# Fitting a minibinder to a bacterial twin-arginine translocation pathway signal protein

A polar protein surface is hard to bind because water already satisfies it. Each hydrogen bond or salt bridge that a binder makes has to repay the cost of removing that water. The site on this target, a bacterial twin-arginine translocation pathway signal protein, mixed histidines, arginines and aspartates with several aromatic rings, putting opposite charges and greasy patches close together.

All structures and binding outcomes described here were computed, and none was measured in an experiment.

Target sequence: MKRVLRAGLVSLSVLAAVCPVRAADESASAAYRLRLYHLHTGERIDVIYRVGDRYLPEPVAELDHFLRDHRTGDIKDYDLKEFDLLHDLLVKLGRPDGEIDIVCGYRTPWSNNYLRQHGHGVAEHSQHMEAKAIDIRIPGVSSAVVRDAALSLQRGGVGYYAQSDFVHVDVGRVRQW

Starting binder: WRRLTDEEYDDMMDISELEIKQRGIKTADELYRLLKKEFKDVTYEDAKQAFEIIRKQIEREARQ

Backbone model:
């Protein structure tokens, strides 16, 4: 029984799994890229976090770290739909490789319960506290245009701050302010 | 009459931090005037508390 015959026959037959994927579907395995600049930390990230339907664990963990509460250092796993929302927003704006400026990502409750007593008799939890929201600017695109594109996607809440020049986008209930 | 939602409050705190650090806002009154442009329901007390919290945070960060 010769090892050469087994190796040759098995190798050629098994490559069929490689052939269908590489030959037919390379263009269908879209890469989902996010390029972010954090306005508080000065950090930059540029990763592909998703290929086709597969999320890449290490790039996702890098995004979670990047979007940590910059005041406390606390990290929370983001809802992956929020990353997909940012990517699809860039595509909607015709800027699939554009950089996004991050105003805010994950937030622990700011400074404790003193502030919650003020105006929230029945508190609604912030989507930032759930790692489901990000506050953004997109360089070269007015925040009014960003707002309209985000609203058109119908993926969650959209908050527009004209004077401060940023947009809140989340993957909670569809709403606007 | 209407109070800020939790979402609006978190966004207000982020705006306040950027404005104090980048524009050198020195008083709660200055901060309040800026925030009132974005948040019609923000109160002077909201702005005062935000200013004091962020000032203390900046002091802590300077000490490491």

The binder had 64 residues and three helices, the first of which supplied most of the contacts. Each variant was built from, and compared with, the best design so far, called the baseline. Mutated residues always belong to the binder, and the partners they touch belong to the target.

1. Glu38, in the binder's second helix, was mutated to Asp. The glutamate had rested against the target's Tyr161 and Gln163 and hydrogen-bonded to the backbone of Ala162, Gln163 and Ser164. The variant was a much better predicted binder and became the baseline. Asp38 kept those contacts and added a hydrogen bond to the Ser164 side chain. Being one carbon shorter, it probably held its carboxylate against this loop with less flexibility to give up, although contacts also shifted along the first helix.

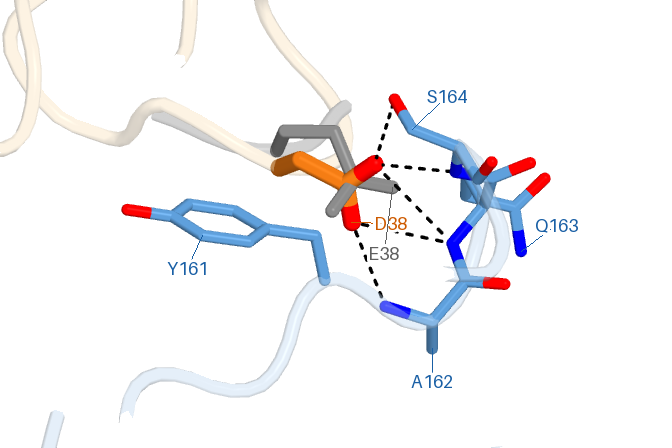
Glu38 to Asp beside target residues Tyr161 to Ser164, with the old side chain in gray, the new one in orange and the target in blue. Here and below, any dashes link polar atoms that lie close in one sampled model; a bond that most other predictions lack is treated as absent in the text.

2. Asp14, in the first helix, was changed to Thr. It had formed salt bridges with the target's Arg71 and Arg107, a backbone hydrogen bond with His40 and a contact with Cys104. The calculation disfavored the change. Thr14 only packed against Val103 and Cys104, and the binder's Glu17 also lost its salt bridge to Arg71. A neutral side chain was probably a poor substitute beside these arginines.

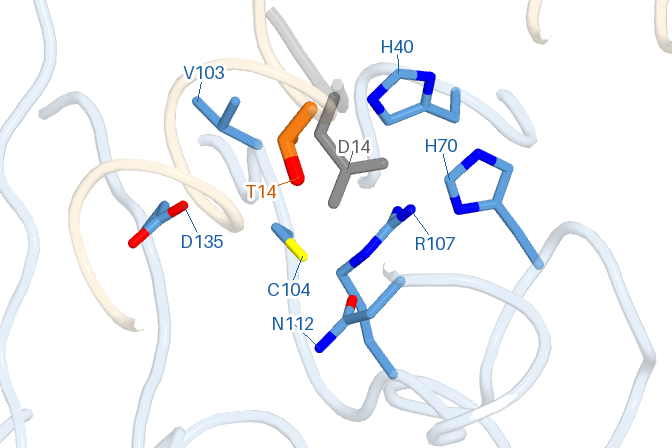
Asp14 to Thr, with target residues including His40, Val103, Cys104 and Arg107.

3. Asp14 to Glu was paired with Ile15 to Val. The aspartate had bridged the target's Arg71 and Arg107, while the isoleucine lay against Ser164 and Phe166. This was a far poorer predicted binder. Glu14 still reached Arg107, His40 and Cys104 but no longer paired with Arg71, and Val15 kept the isoleucine's partners. Retaining the charge was not enough: the longer acid may have fitted badly, or the smaller valine may have covered less surface.

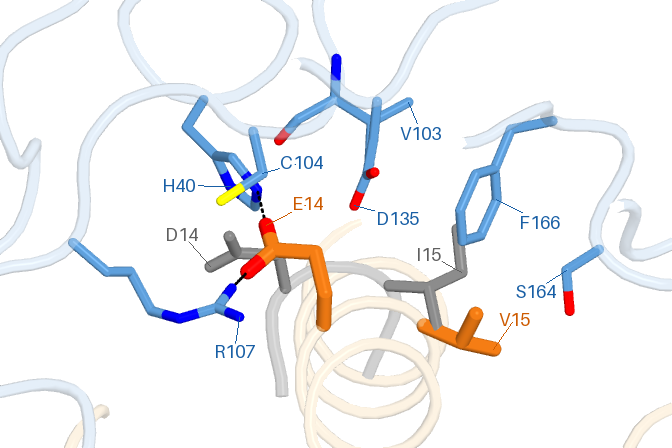
Asp14 to Glu and Ile15 to Val, near target His40, Cys104, Arg107, Ser164 and Phe166.

4. Asp38, hydrogen-bonded to the target loop from Ala162 to Ser164, was replaced with Lys. The mutation was strongly disfavored by the calculation, which could not place the binder reliably. That left no contacts to interpret. Backbone NH groups suit an acceptor such as a carboxylate, however, and lysine's long, positive side chain can only donate hydrogen bonds.

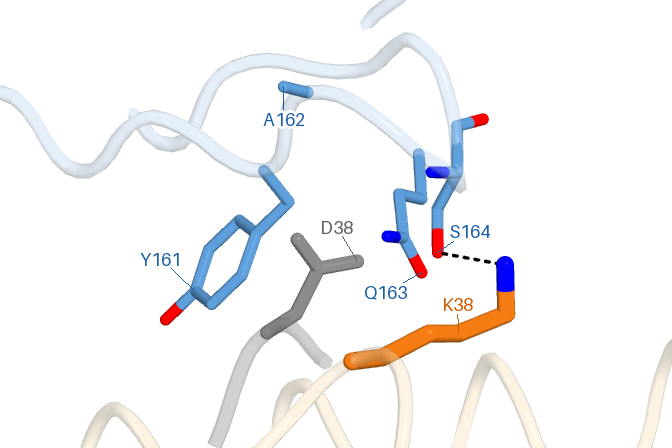
Asp38 to Lys, shown with target Tyr161, Ala162, Gln163 and Ser164.

5. Gln22, a first-helix residue that only grazed the target's Leu39, was mutated to Val. The result was a much poorer predicted binder. Val22 made similarly faint contact, so the local interactions did not explain the drop. Elsewhere, the binder's Asp10 and Asp14 lost hydrogen bonds to Asn112 and His40, while other contacts appeared. Valine's branched side chain is a weak helix former and may have disturbed the helix.

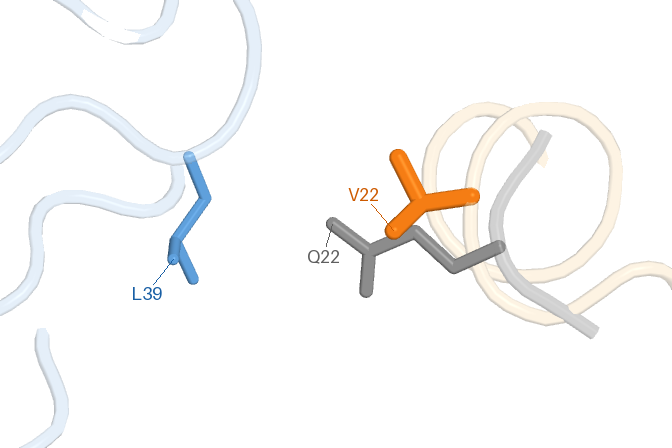
Gln22 to Val next to the target's Leu39.

6. This variant combined Glu7 to Asp with Asp11 to Tyr, both in the first helix. Glu7 had formed a salt bridge with the target's Arg175, bonded to the Gln127 backbone and lain against Ser126, His168 and Trp177. Asp11 had hydrogen-bonded to His128, Tyr161 and His168. The calculation heavily disfavored the pair and gave no trustworthy binding geometry. The shorter acid may have fallen short of its partners, or the tyrosine may have overfilled a polar pocket.

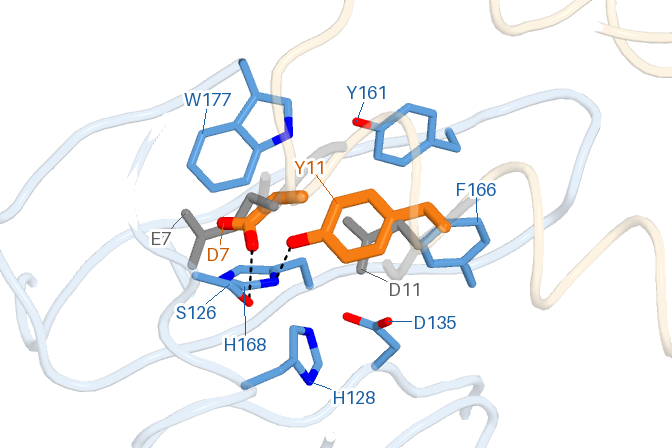
Glu7 to Asp and Asp11 to Tyr, with target residues including Ser126, His128, Tyr161, His168 and Trp177.

7. Asp10 to Glu was made together with Asp14 to Leu. Asp10 had hydrogen-bonded to the target's Asn112 and Ser126, and Asp14 had paired with Arg71 and Arg107. The variant was a far poorer predicted binder. Glu10 traded its hydrogen-bond partners for Arg107 and touched Met129, while Leu14 merely leaned on His40, Cys104 and Arg107. Losing the charge at position 14 plausibly hurt, as with threonine, but Glu10 could have contributed too.

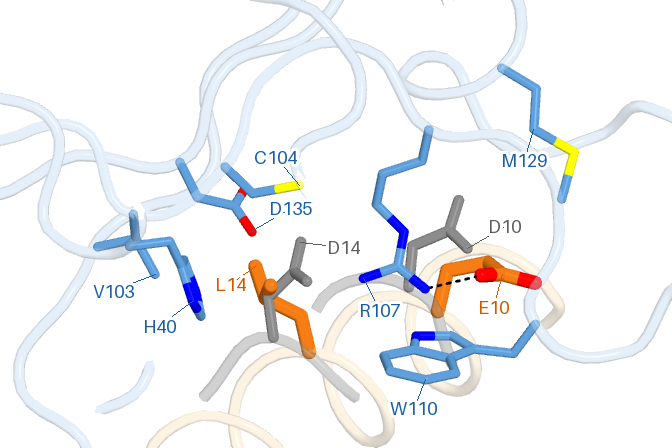
Asp10 to Glu and Asp14 to Leu, near target His40, Cys104, Arg107 and Met129.

8. Asp11 alone was mutated to His. Besides bonding to the target's His128, Tyr161 and His168, the aspartate had sat near the like-charged Asp135. The calculation disfavored this swap by a wide margin. Yet His11 kept those hydrogen bonds and added one to Asp135, so the local contacts offered little explanation. The binder's Glu7 did lose touch with Trp177, and Gln57 lost its bond to Arg71. Perhaps this pocket suited a compact anion better than a ring, which would also fit the tyrosine variant.

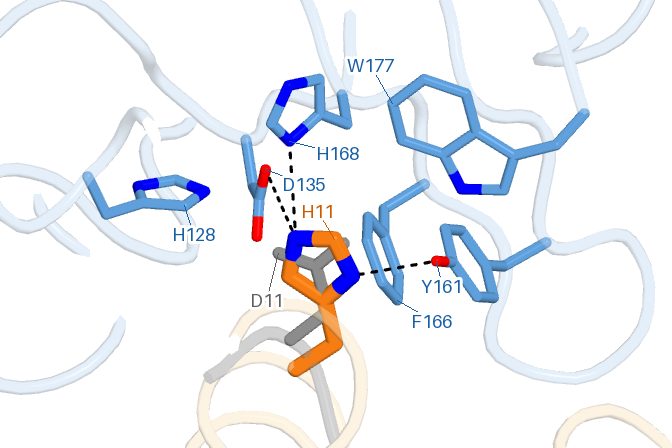
Asp11 to His among target His128, Asp135, Tyr161, Phe166 and His168.

9. Asp38 was changed to Met, replacing the carboxylate that met the target's Ala162, Gln163 and Ser164. A much poorer predicted binder resulted, with no dependable placement on the target. Methionine is uncharged, so lysine's positive charge was unlikely to be the whole story at this position. The loop appeared to need a good hydrogen-bond acceptor, preferably a short one.

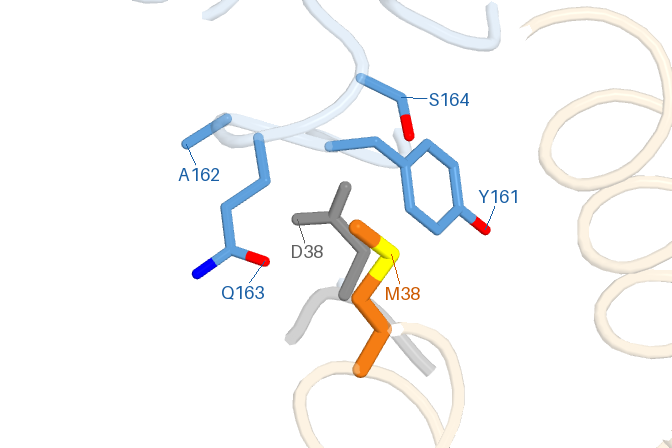
Asp38 to Met, shown with the target segment from Tyr161 to Ser164.

10. Gln57, in the third helix, was mutated to Glu. The glutamine had lain against the target's Arg71 and hydrogen-bonded to it. Predicted binding was essentially unchanged, and the baseline was kept. Glu57 only brushed the arginine and formed no salt bridge despite its opposite charge. The original hydrogen bond therefore seemed to contribute little.

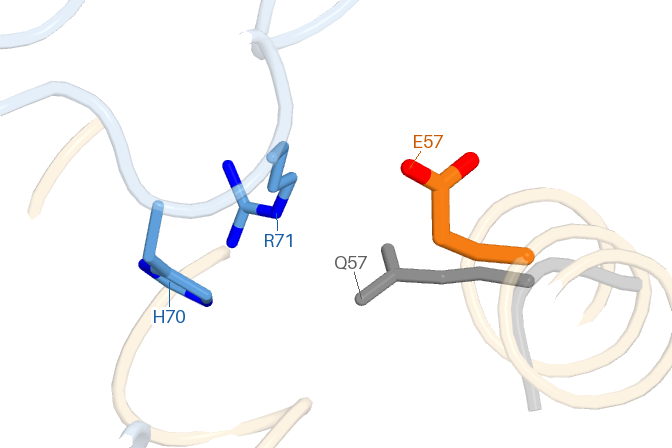
Gln57 to Glu near target His70 and Arg71.

11. Arg2 to Gln was combined with Glu17 to Tyr. Arg2, in the binder's opening loop, had no consistent partner. Glu17, in the first helix, had touched the target's His40, hydrogen-bonded to His70 and formed a salt bridge with Arg71. The variant was strongly disfavored, and its position on the target was uncertain. Replacing a well-connected acid with a bulky ring was the likelier cause, although neither mutation was tested alone.

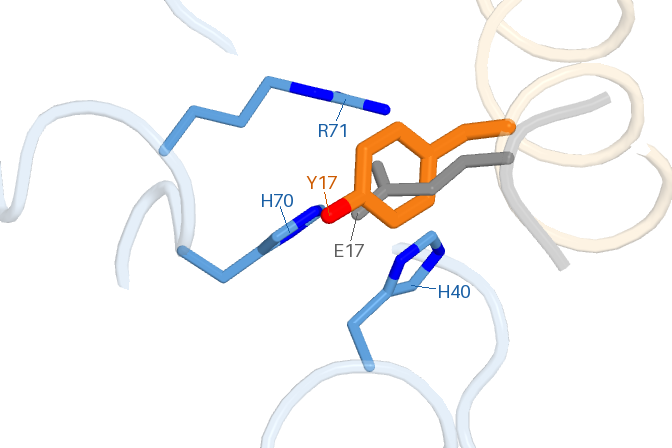
Glu17 to Tyr beside target His40, His70 and Arg71.

12. Leu34 to Phe, in the second helix, was paired with Gln49 to Ile, in the third. Neither original residue had made lasting contact with the target. This variant was a better predicted binder and became the new baseline. Phe34 reached the target's Ser164, and Ile49 settled against Tyr114 and Leu115. The binder's Met13 also gained Leu115, and Asp10 formed a salt bridge with Arg116. Extra nonpolar contact around the polar center may have helped, but the credit could not be assigned to either mutation.

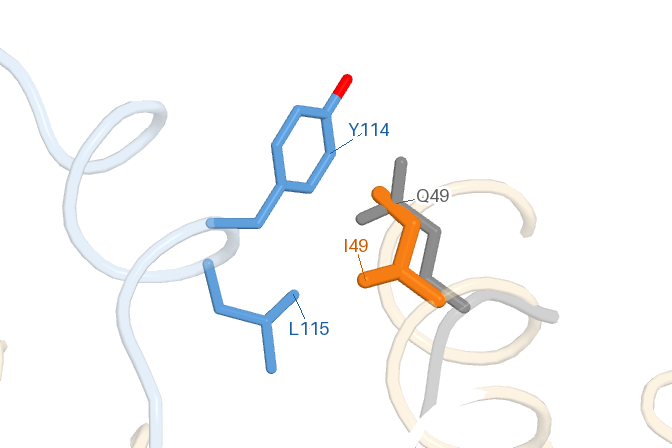
Gln49 to Ile with the target's Tyr114 and Leu115.

13. Glu7 to Ile was made alongside Leu18 to Asp. Glu7 had engaged the target's Arg175 and Gln127 backbone, though it lay near the like-charged Asp170. Leu18, further along the first helix, had rested on Leu39 and His40. The calculation sharply disfavored the combination. Ile7 still packed against Ser126, His168 and Trp177 but lost the polar interactions, and Asp18 exchanged the leucine's contacts for a salt bridge with Arg137. That new ion pair apparently could not offset the losses at one or both positions.

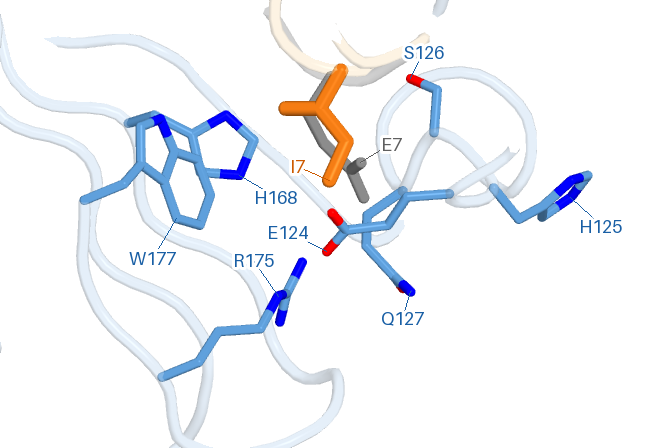
Glu7 to Ile, with target residues including Ser126, Gln127, His168, Arg175 and Trp177.

14. Glu52, a third-helix residue without a regular target partner, was changed to Arg. The calculation showed no real preference, so the baseline stood. Arg52 came only into glancing contact with the target's Tyr114. The position was probably exposed enough to accept either charge.

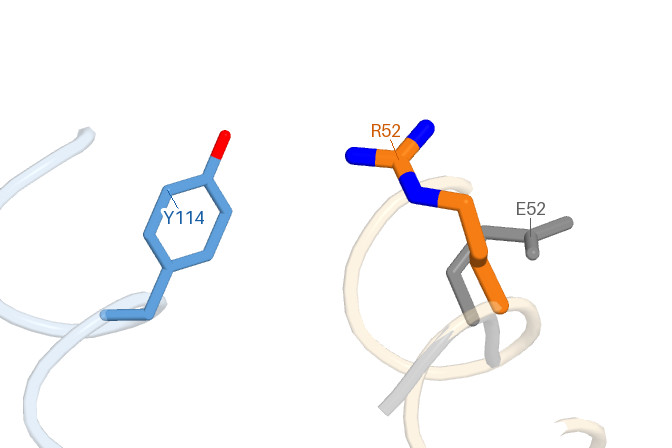
Glu52 to Arg near the target's Tyr114.

15. Glu17 to His was combined with Phe34 to Thr. The glutamate had bonded to the target's His70 and Arg71, and the phenylalanine had touched Ser164. Together they made a much poorer predicted binder. His17 hydrogen-bonded to His40 and lay against Arg71 without a salt bridge, while Thr34 no longer held any target contact. The lost charge, the lost ring or both could have been responsible.

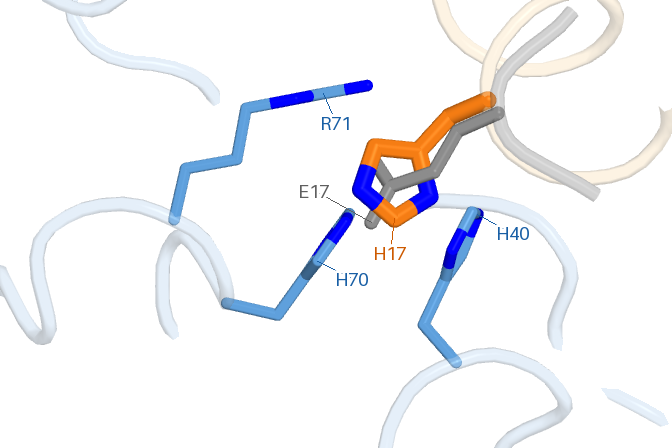
Glu17 to His with target His40, His70 and Arg71.

16. Glu17 to Pro was paired with Gln57 to Lys. Both original residues had contacted the target's Arg71, the first through a salt bridge and the second through a hydrogen bond. The variant was heavily disfavored by the calculation. Pro17 scarcely reached His40, and Lys57 only skimmed His40 and His70. Proline removed the acid and may have bent the helix, while lysine brought positive charge toward an arginine. Since position 57 had tolerated glutamate, proline was the stronger suspect, though lysine could not be cleared.

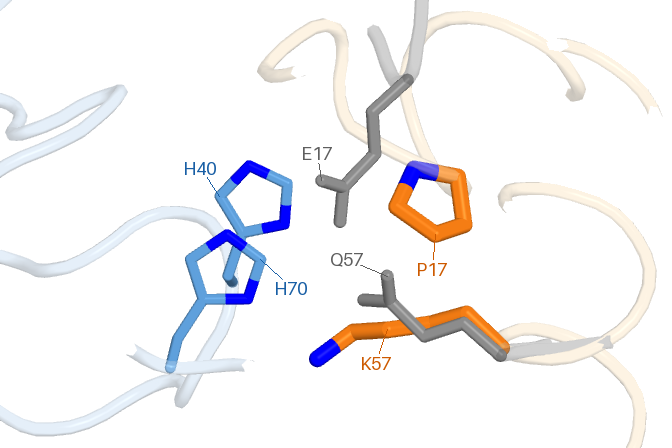
Glu17 to Pro and Gln57 to Lys near target His40 and His70, with the old binder superimposed on the new pose.

17. Met13 to Ile was combined with Ile49 to Asn. Met13, in the first helix, had packed against the target's Asn112 and Leu115 and made a backbone hydrogen bond with Arg71. Ile49 had covered Tyr114 and Leu115. The variant was neither a better nor a poorer predicted binder, and the baseline was retained. Ile13 kept only faint contact with Arg71, as did Asn49 with Leu115. This patch therefore seemed dispensable, hinting that Phe34 mattered more in variant 12, though neither variant isolated it.

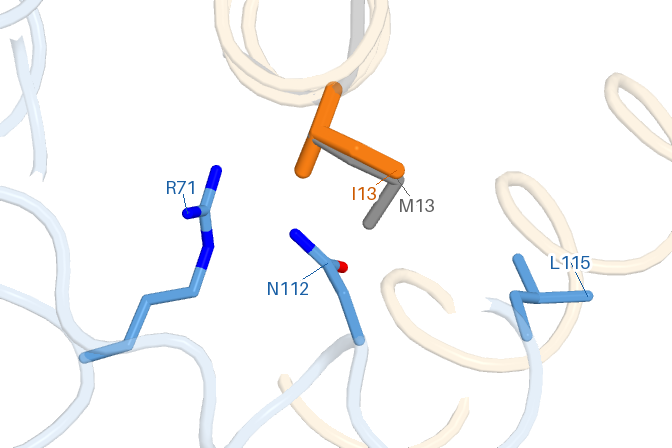
Met13 to Ile near target Arg71, Asn112 and Leu115.

The best design overall was variant 12, which carried Glu38 to Asp, Leu34 to Phe and Gln49 to Ile. It was a far better predicted binder than the starting design, and its interface was modelled with confidence.

Final binder: WRRLTDEEYDDMMDISELEIKQRGIKTADELYRFLKKDFKDVTYEDAKIAFEIIRKQIEREARQ

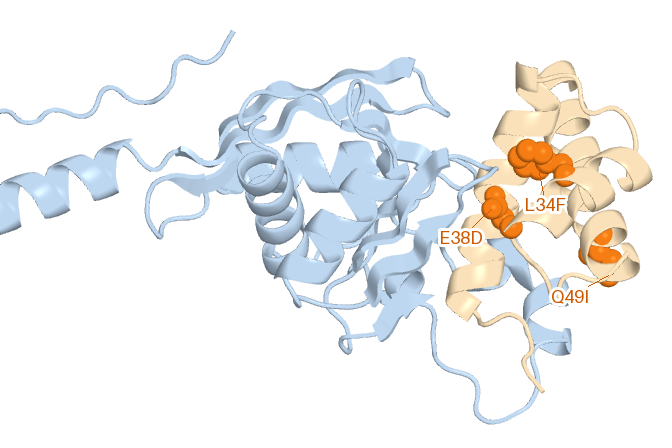
The final complex, with the target in pale blue, the binder in pale orange and the side chains that differ from the start as orange spheres.

For this target, the predictions favored carboxylates of the right length in the right places. The clearest cases, supported by single mutations, were the binder's Asp38 against the target loop from Ala162 to Ser164, Asp11 among His128, Tyr161 and His168, and Asp14 between Arg71 and Arg107. Paired mutations also argued, less firmly, for keeping Glu7 by Arg175, Asp10 by Asn112 and Ser126, and Glu17 by His70 and Arg71.

Around these acids, the predictions favored retaining the binder's nonpolar Ile15, Leu18 and Phe34, again on evidence from pairs, and Gln22 over valine. Positions 13, 49, 52 and 57 showed some room for change. They disfavored variants that replaced the key acids with hydrophobic, aromatic or basic side chains, or put proline in the first helix. Even swaps between Asp and Glu called for care, since reach appeared to matter alongside charge.